Reading a minibinder interface, trial by trial

The starting design is a 79-residue helical minibinder set against a nucleotidyltransferase domain-containing protein from a Nitrospirota bacterium.

Target sequence: MGESRVIDEIVRVLVEHLQPERIILFGSRAKTGEHGYSDFDIAIEGAVMDIREERIIKEILDEKMAIYTVDLITLDKADEEFRKIVLKTGKVLYDRGSKVLT

Starting binder: MSELNREIIELLKILLFAVENNDFEFAIEVIREIINMYRGGGEYLKLKERIFDQLYHSMSKKQLKYMIEYLIDELEKLQ

In silico complex, binder last:
């Protein structure tokens, strides 16, 4: 499964369960270069997860992602300065106001 | 000013190494030194204080590394 198909599946699962405003890729995969089997570091804006929701979503993603690991964080609960950095440097995967990803 | 920024960059690289090796007691000492040295205010001071808060509250290692790397990159642009 290629990276773009993994990203599409992550977005689909998160939109279906959380209806977020934005989904943003950060970390090593948001940068150019080879990533290998590094985690998908995913930030979610405009939705929150309680512990049960997070567990359910992670189990669904683990089942679908094979060898890839997805790390989720909600920006609404994140440190304000971290949130600013993610929004400034991250790669927007999904924006509810714009559907230009495909 | 550029001499101070160079010294802070070196300390940030040491901080990144400490975080990568899970030496969080050392990491806390390093970020305290950076905060004490950099009194100029502004965006970068706030970021340094937030890194300290994140170390203290046991934030994800990946999030800490991302914030530290961002600060190094921004300070290097000022060199």
């Amino acid at each position: 499964m290629g990276e773009s198909r993994v990203i599409d599946e992550i977005v689909r699962v998160l939109v279906e369960h959380l209806q977020p405003e934005r989904i943003i890729l950060f970390g090593s995969r948001a940068k150019t270069g080879e990533h290998g089997y590094s985690d998908f570091d995913i930030a979610i804006e405009g939705a929150v997860m309680d512990i049960r929701e997070e567990r359910i979503i992670k189990e669904i993603l683990d089942e679908k992602m094979a060898i890839y690991t997805v790390d989720l964080i909600t920006l609404d609960k994140a440190d304000e300065e971290f949130r600013k950095i993610v929004l400034k440097t991250g790669k927007v995967l999904y924006d509810r106001g714009s559907k230009v990803l495909t | 000013m550029s001499e101070l920024n160079r010294e802070i960059i070196e300390l940030l690289k040491i901080l990144l190494f400490a975080v990568e090796n899970n030496d969080f007691e050392f990491a806390i000492e390093v970020i305290r030194e950076i905060i004490n040295m950099y009194r100029g205010g502004g965006e970068y001071l706030k970021l340094k204080e937030r890194i300290f808060d994140q170390l203290y509250h046991s934030m994800s290692k990946k999030q800490l590394k991302y914030m530290i790397e961002y600060l190094i990159d921004e300070l290097e642009k000022l060199q």

The binder's third and fourth helices face the target's hydrophobic F26, I73, F82 and I85, which are bordered by acidic D39, D41, D79 and E81 and basic K31 and K88. All structures and outcomes here are computed, and none has been confirmed by experiment. Every replacement is in the binder, and each trial is compared with the baseline, the best design so far.

Trial 1. Q: Binder K62, on helix 4, forms salt bridges with target D39 and D41. Is K62E likely to hurt the interaction? A: Yes, it likely does. No reliable pose emerges, probably because an acid now faces two acids.

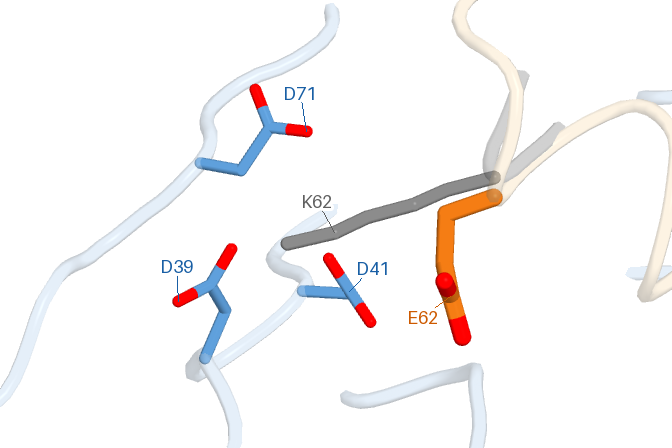
K62E laid onto the earlier design's pose near target D39, D41 and D71, with the old side chain gray, the new one orange and target residues blue. Dashes in these pictures mark polar contacts in a single prediction; only those that persist from model to model count as bonds in the text.

Trial 2. Q: K62P replaces the same salt-bridging lysine. Is predicted binding increased, decreased or unchanged? A: Decreased, with the binder's placement uncertain. Proline offers the target's aspartates no positive charge and may also distort the helix.

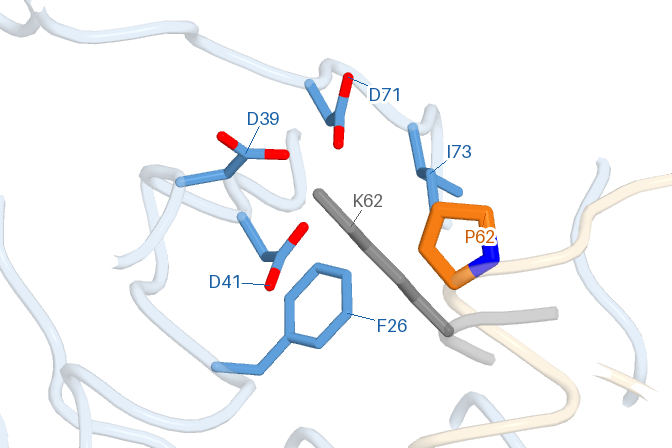
K62P with target F26, D39, D41, D71 and I73.

Trial 3. Q: Binder R50, on helix 3, pairs with target D79 and rests against E81. Would R50L be expected to hurt how the binder sticks? A: Yes, it is predicted to hurt, and no clear pose is found. Leucine cannot form a salt bridge, which plausibly matters on this acidic edge.

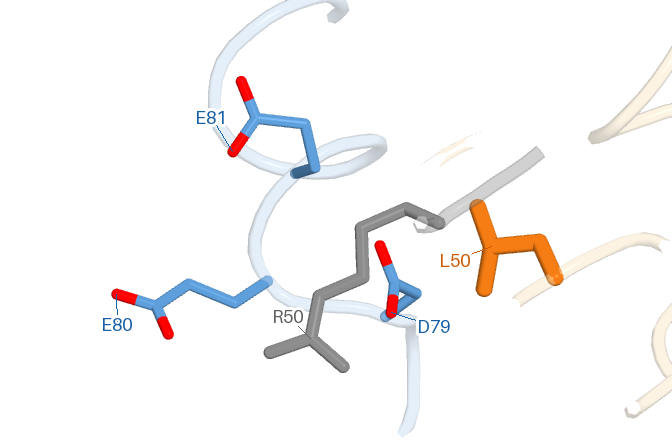
R50L with target D79, E80 and E81.

Trial 4. Q: Binder Y56, on helix 3, has no lasting contact with the target. Does Y56K weaken or strengthen predicted binding? A: It strengthens it, and Y56K enters the baseline. The lysine also stays clear of the target, so contacts do not explain the gain.

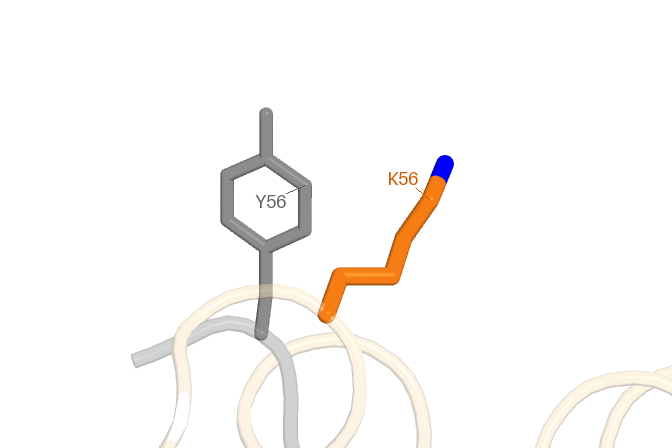
Y56K, with no target residue close enough to draw.

Trial 5. Q: Binder R50 pairs with target D79, while binder Y66, on helix 4, covers target F26, G27, F82, I85 and V86 and hydrogen-bonds to T89. What is the predicted consequence of R50Q/Y66S? A: Decline, and a large one, leaving no dependable pose. A positive charge and a broad ring disappear together, so neither can be singled out.

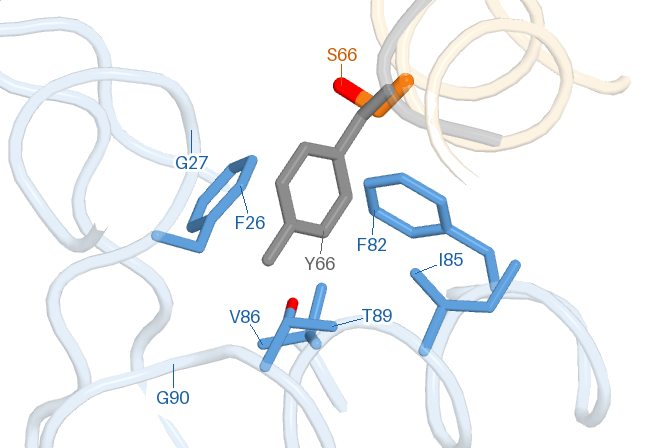
Y66S with target F26, G27, F82, I85, V86, T89 and G90.

Trial 6. Q: Binder Q54, on helix 3, touches and hydrogen-bonds to target D79. Is Q54G favourable or unfavourable for predicted binding? A: Favourable, and it is carried forward. Glycine makes no steady contact, but the binder's loop residue M59 now reaches D79. Removing the side chain may let its neighbours settle closer.

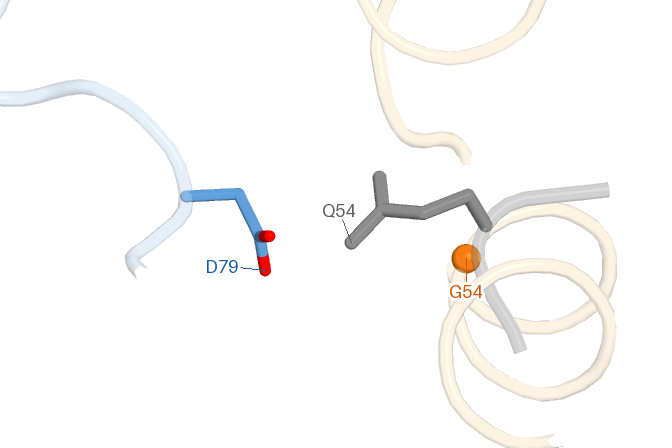
Q54G with target D79.

Trial 7. Q: In this baseline, binder R50 lies against target D79 and E81 and keeps its salt bridge to D79. Could you say whether R50L is likely to hurt here? A: Yes, it likely hurts a great deal. The pose is again uncertain, reinforcing the inference that this spot needs a positive charge.

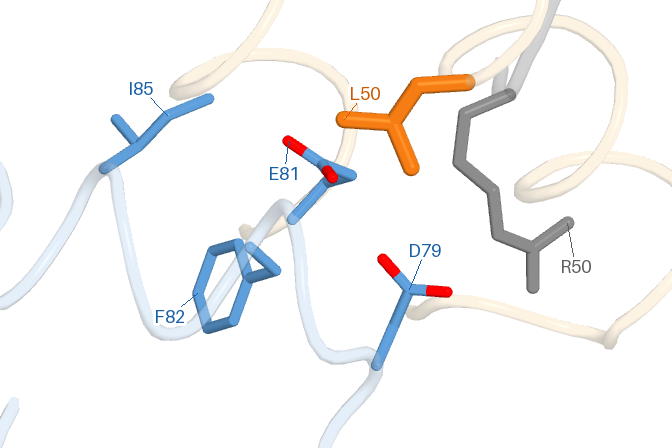
R50L with target D79, E81, F82 and I85.

Trial 8. Q: Binder K46, on helix 3, pairs with target E81 near the like-charged K84, and binder M67, on helix 4, nestles against target F82 and I85. How would you classify predicted binding after K46H/M67Y? A: Sharply decreased, without a trustworthy pose. Histidine is mostly uncharged and tyrosine is bulkier than methionine, so either could be responsible.

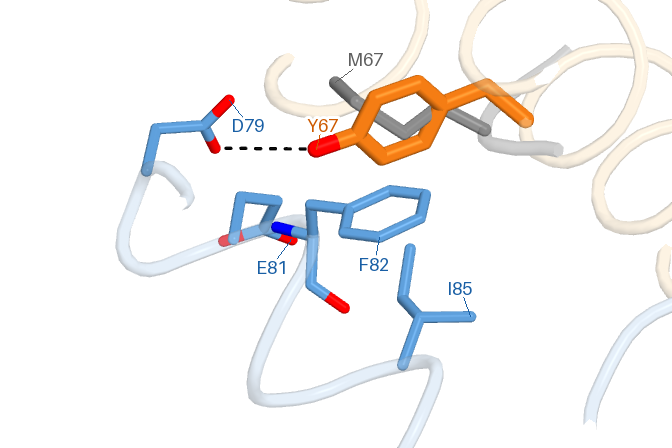
M67Y with target D79, E81, F82 and I85.

Trial 9. Q: Binder E43, on helix 3, has no steady contact, R50 pairs with target D79, Y66 covers the patch around target F82, and binder D73, on helix 4, pairs with target K31. Would E43T/R50V/Y66F/D73H hurt in the model? A: Yes, badly, and the binder finds no clear placement. Losing R50 is a plausible cause given the R50L results, but the other replacements may contribute.

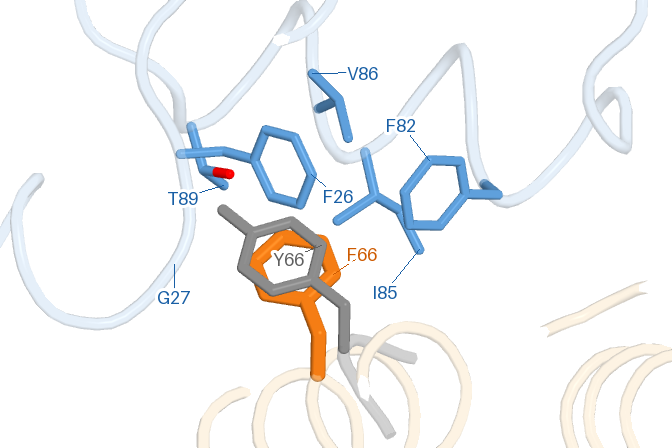
Y66F with target F26, G27, F82, I85, V86 and T89.

Trial 10. Q: Binder Q63, on helix 4, touches target F82 and hydrogen-bonds to the backbone of D79. Does Q63N weaken or strengthen modelled binding? A: It weakens it. Asparagine keeps the F82 contact but loses the hydrogen bond, probably because it is one carbon shorter. Binder M59 also leaves target D79, and binder K62 stops packing against target D71.

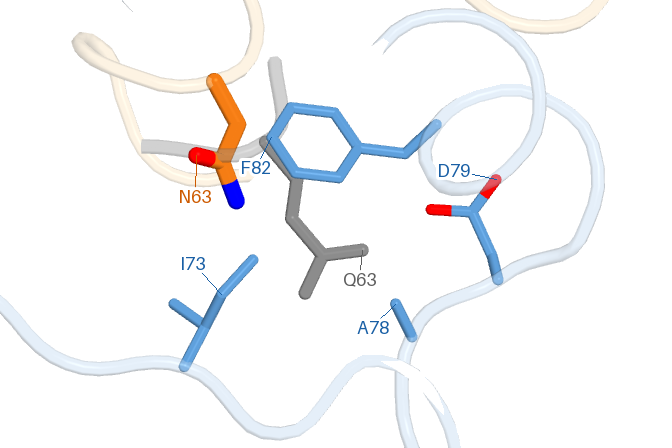
Q63N with target I73, A78, D79 and F82.

Trial 11. Q: Binder M67 sits against target F82 and I85. What verdict describes the predicted effect of M67F? A: Decline. It is steep, and no reliable pose remains. Phenylalanine is hydrophobic too, so the likely problem is shape: a rigid ring may not fit where flexible methionine does.

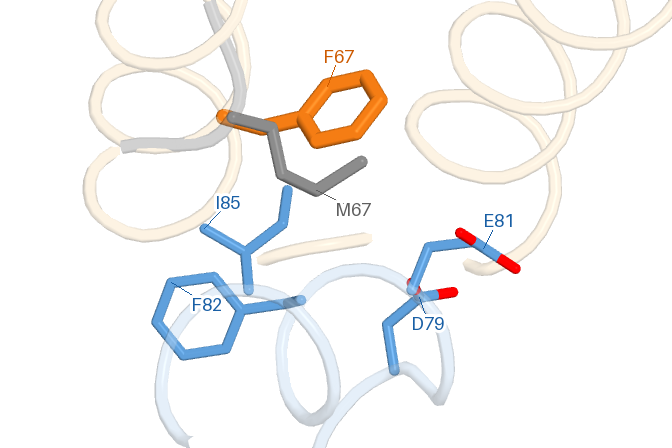
M67F with target D79, E81, F82 and I85.

Trial 12. Q: Binder Y70, on helix 4, lies over target I85 and T89 and hydrogen-bonds to K88. Is Y70V predicted to be favourable or unfavourable? A: Strongly unfavourable, with the pose left in doubt. Valine has no hydroxyl for the hydrogen bond and is probably too short to cover the same surface.

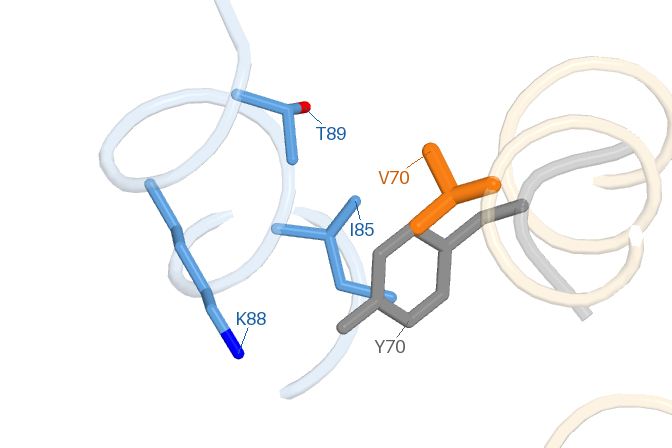
Y70V with target I85, K88 and T89.

Trial 13. Q: Binder K62 now touches target F26 and forms salt bridges with D41 and D71. Could you tell me whether K62E is likely to hurt this baseline? A: Yes, it likely hurts severely. The glutamate is modelled close to target D71, suggesting that repulsion has replaced attraction.

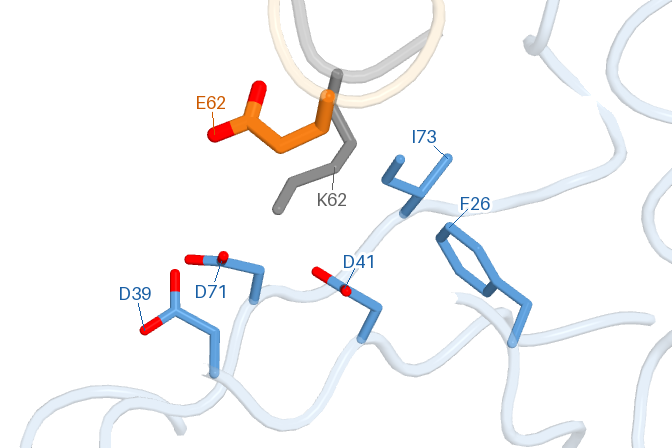
K62E with target F26, D39, D41, D71 and I73.

Trial 14. Q: M67H changes the binder methionine that meets target F82 and I85. Is computed binding increased, decreased or unchanged? A: Greatly decreased, and no convincing pose appears. Histidine is both rigid and polar, and like phenylalanine it seems ill suited to this hydrophobic spot.

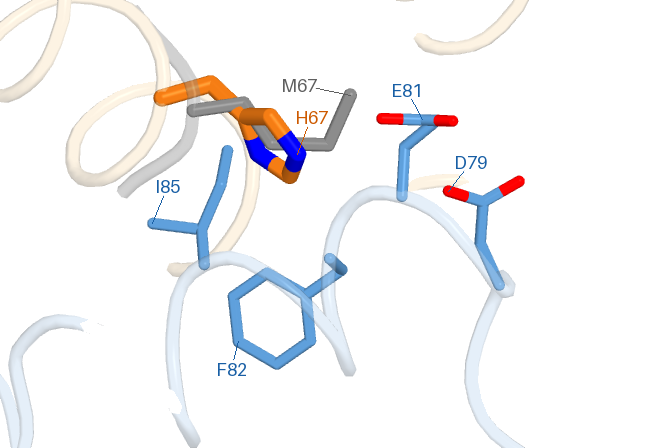
M67H with target D79, E81, F82 and I85.

Trial 15. Q: Binder K65, on helix 4, has no steady contact, while Y66 covers target F26, G27, F82, I85 and V86 and hydrogen-bonds to T89. Would K65E/Y66F be expected to hurt? A: No, it should help, and both join the baseline. E65 stays off the target, and F66 keeps those packing contacts without the hydrogen bond. The hydroxyl thus looks dispensable, though the gain cannot be assigned to either replacement.

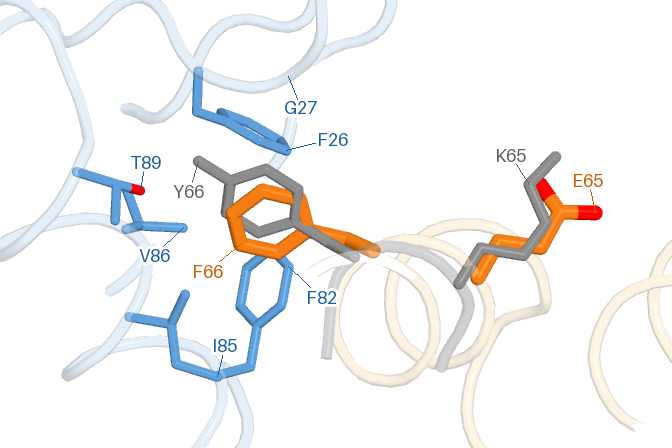
Y66F/K65E with target F26, G27, F82, I85, V86 and T89.

Trial 16. Q: On helix 3, binder L47 touches target I85, and binder K48 has no regular partner. Does L47E/K48R weaken or strengthen predicted binding? A: It weakens it. Neither new residue holds a contact. Binder I51 reaches target E81, but binder K46 draws away from target E81 and K84, and R50 stops packing against target D79. Losing leucine's hydrophobic contact may shift the helix, although K48R could play a part.

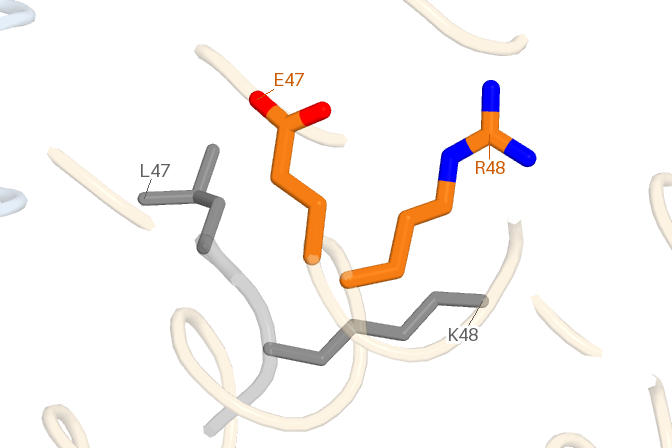
L47E/K48R, with the old binder laid onto the new pose and no target residue close enough to draw.

Trial 17. Q: Binder K46 touches target E81, Q63 bonds to the target's D79 backbone, M67 meets target E81 and F82, and Y70 spans target I85, K88 and T89. What does the model give for K46R/Q63H/M67L/Y70E? A: Decline, by a wide margin and with no settled pose. The individual effects are unknown, though earlier single replacements suggest that positions 63, 67 and 70 are all sensitive.

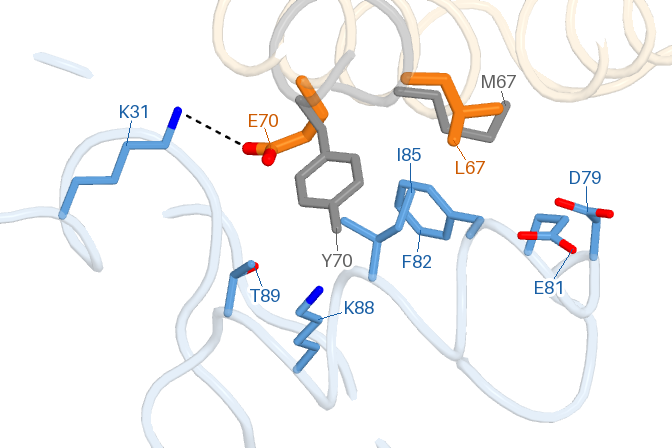
Y70E/M67L with target K31, D79, E81, F82, I85, K88 and T89.

Trial 18. Q: Neither binder Y44, on helix 3, nor S58, in the following loop, steadily touches the target. Is Y44E/S58T favourable or unfavourable for modelled binding? A: Unfavourable. Both positions stay out of contact, but binder E43 comes near the like-charged target E81, binder K62 stops packing against target D41, and binder Q63 loses its backbone hydrogen bond. The effect appears indirect.

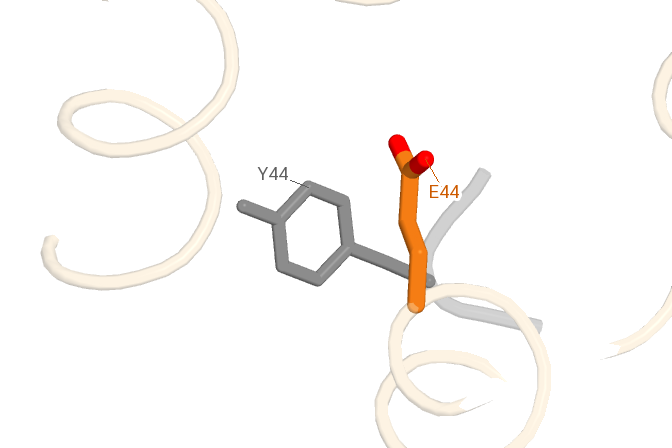
Y44E, with no target residue close enough to draw.

Trial 19. Q: Binder F24, on helix 2, and H57, in a loop, have no steady contacts. Binder Q63 meets target F82 and the D79 backbone, and F66 covers target F26, G27, F82, I85 and V86. Could you say whether F24Y/H57R/Q63E/F66T is likely to hurt? A: No, it should actually help, and all four are kept. Y24 and R57 stay off the target. E63 retains glutamine's contacts and adds target I73 and A78, while T66 touches only F82. Binder K62 gains target F26 but loses its salt bridge to D39. A closer fit at position 63 may offset the lost ring, but no replacement is tested alone.

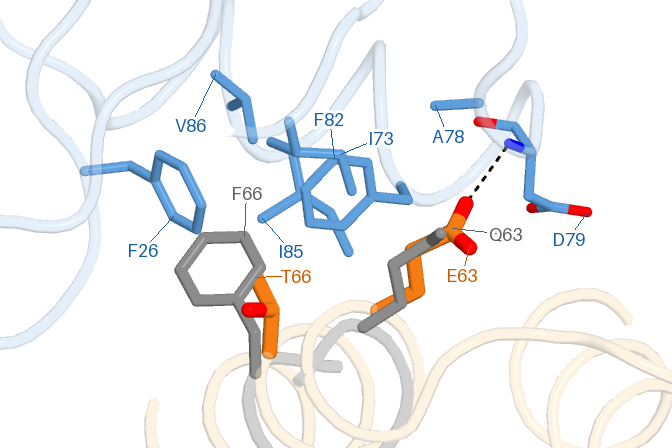
F66T/Q63E with target F26, I73, A78, D79, F82, I85 and V86.

The design from trial 19 is the best overall, predicted to bind far better than the start and modelled with a confident interface. Relative to the start, it carries F24Y/Q54G/Y56K/H57R/Q63E/K65E/Y66T.

Final binder: MSELNREIIELLKILLFAVENNDYEFAIEVIREIINMYRGGGEYLKLKERIFDGLKRSMSKKELETMIEYLIDELEKLQ

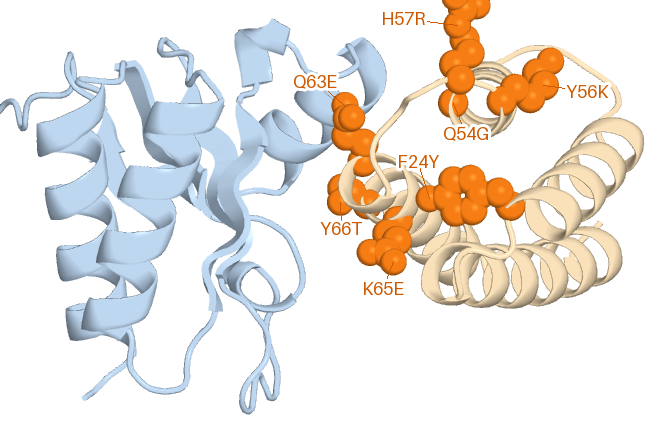
The whole final complex, with the target pale blue, the binder pale orange and side chains that differ from the start as orange spheres.

For this target, the predictions favour positive binder side chains facing the acidic patches: R50 at target D79 and E81, and K62 at target D41 and D71. Binder K46 and D73 add salt bridges to target E81 and K31, though neither is changed alone. Around target F82 and I85, they favour flexible, hydrophobic M67 and probably L47, with Y70 covering target I85 and T89 and bonding to K88. Binder position 63 seems to need the length of glutamine or glutamate to reach the target's D79 backbone. Glycine suits position 54, and position 66 can do without a ring, at least alongside the other final replacements.

The predictions argue against removing the positive charge at binder position 50 or 62, putting a ring at 67, or shortening the side chain at 63 or 70.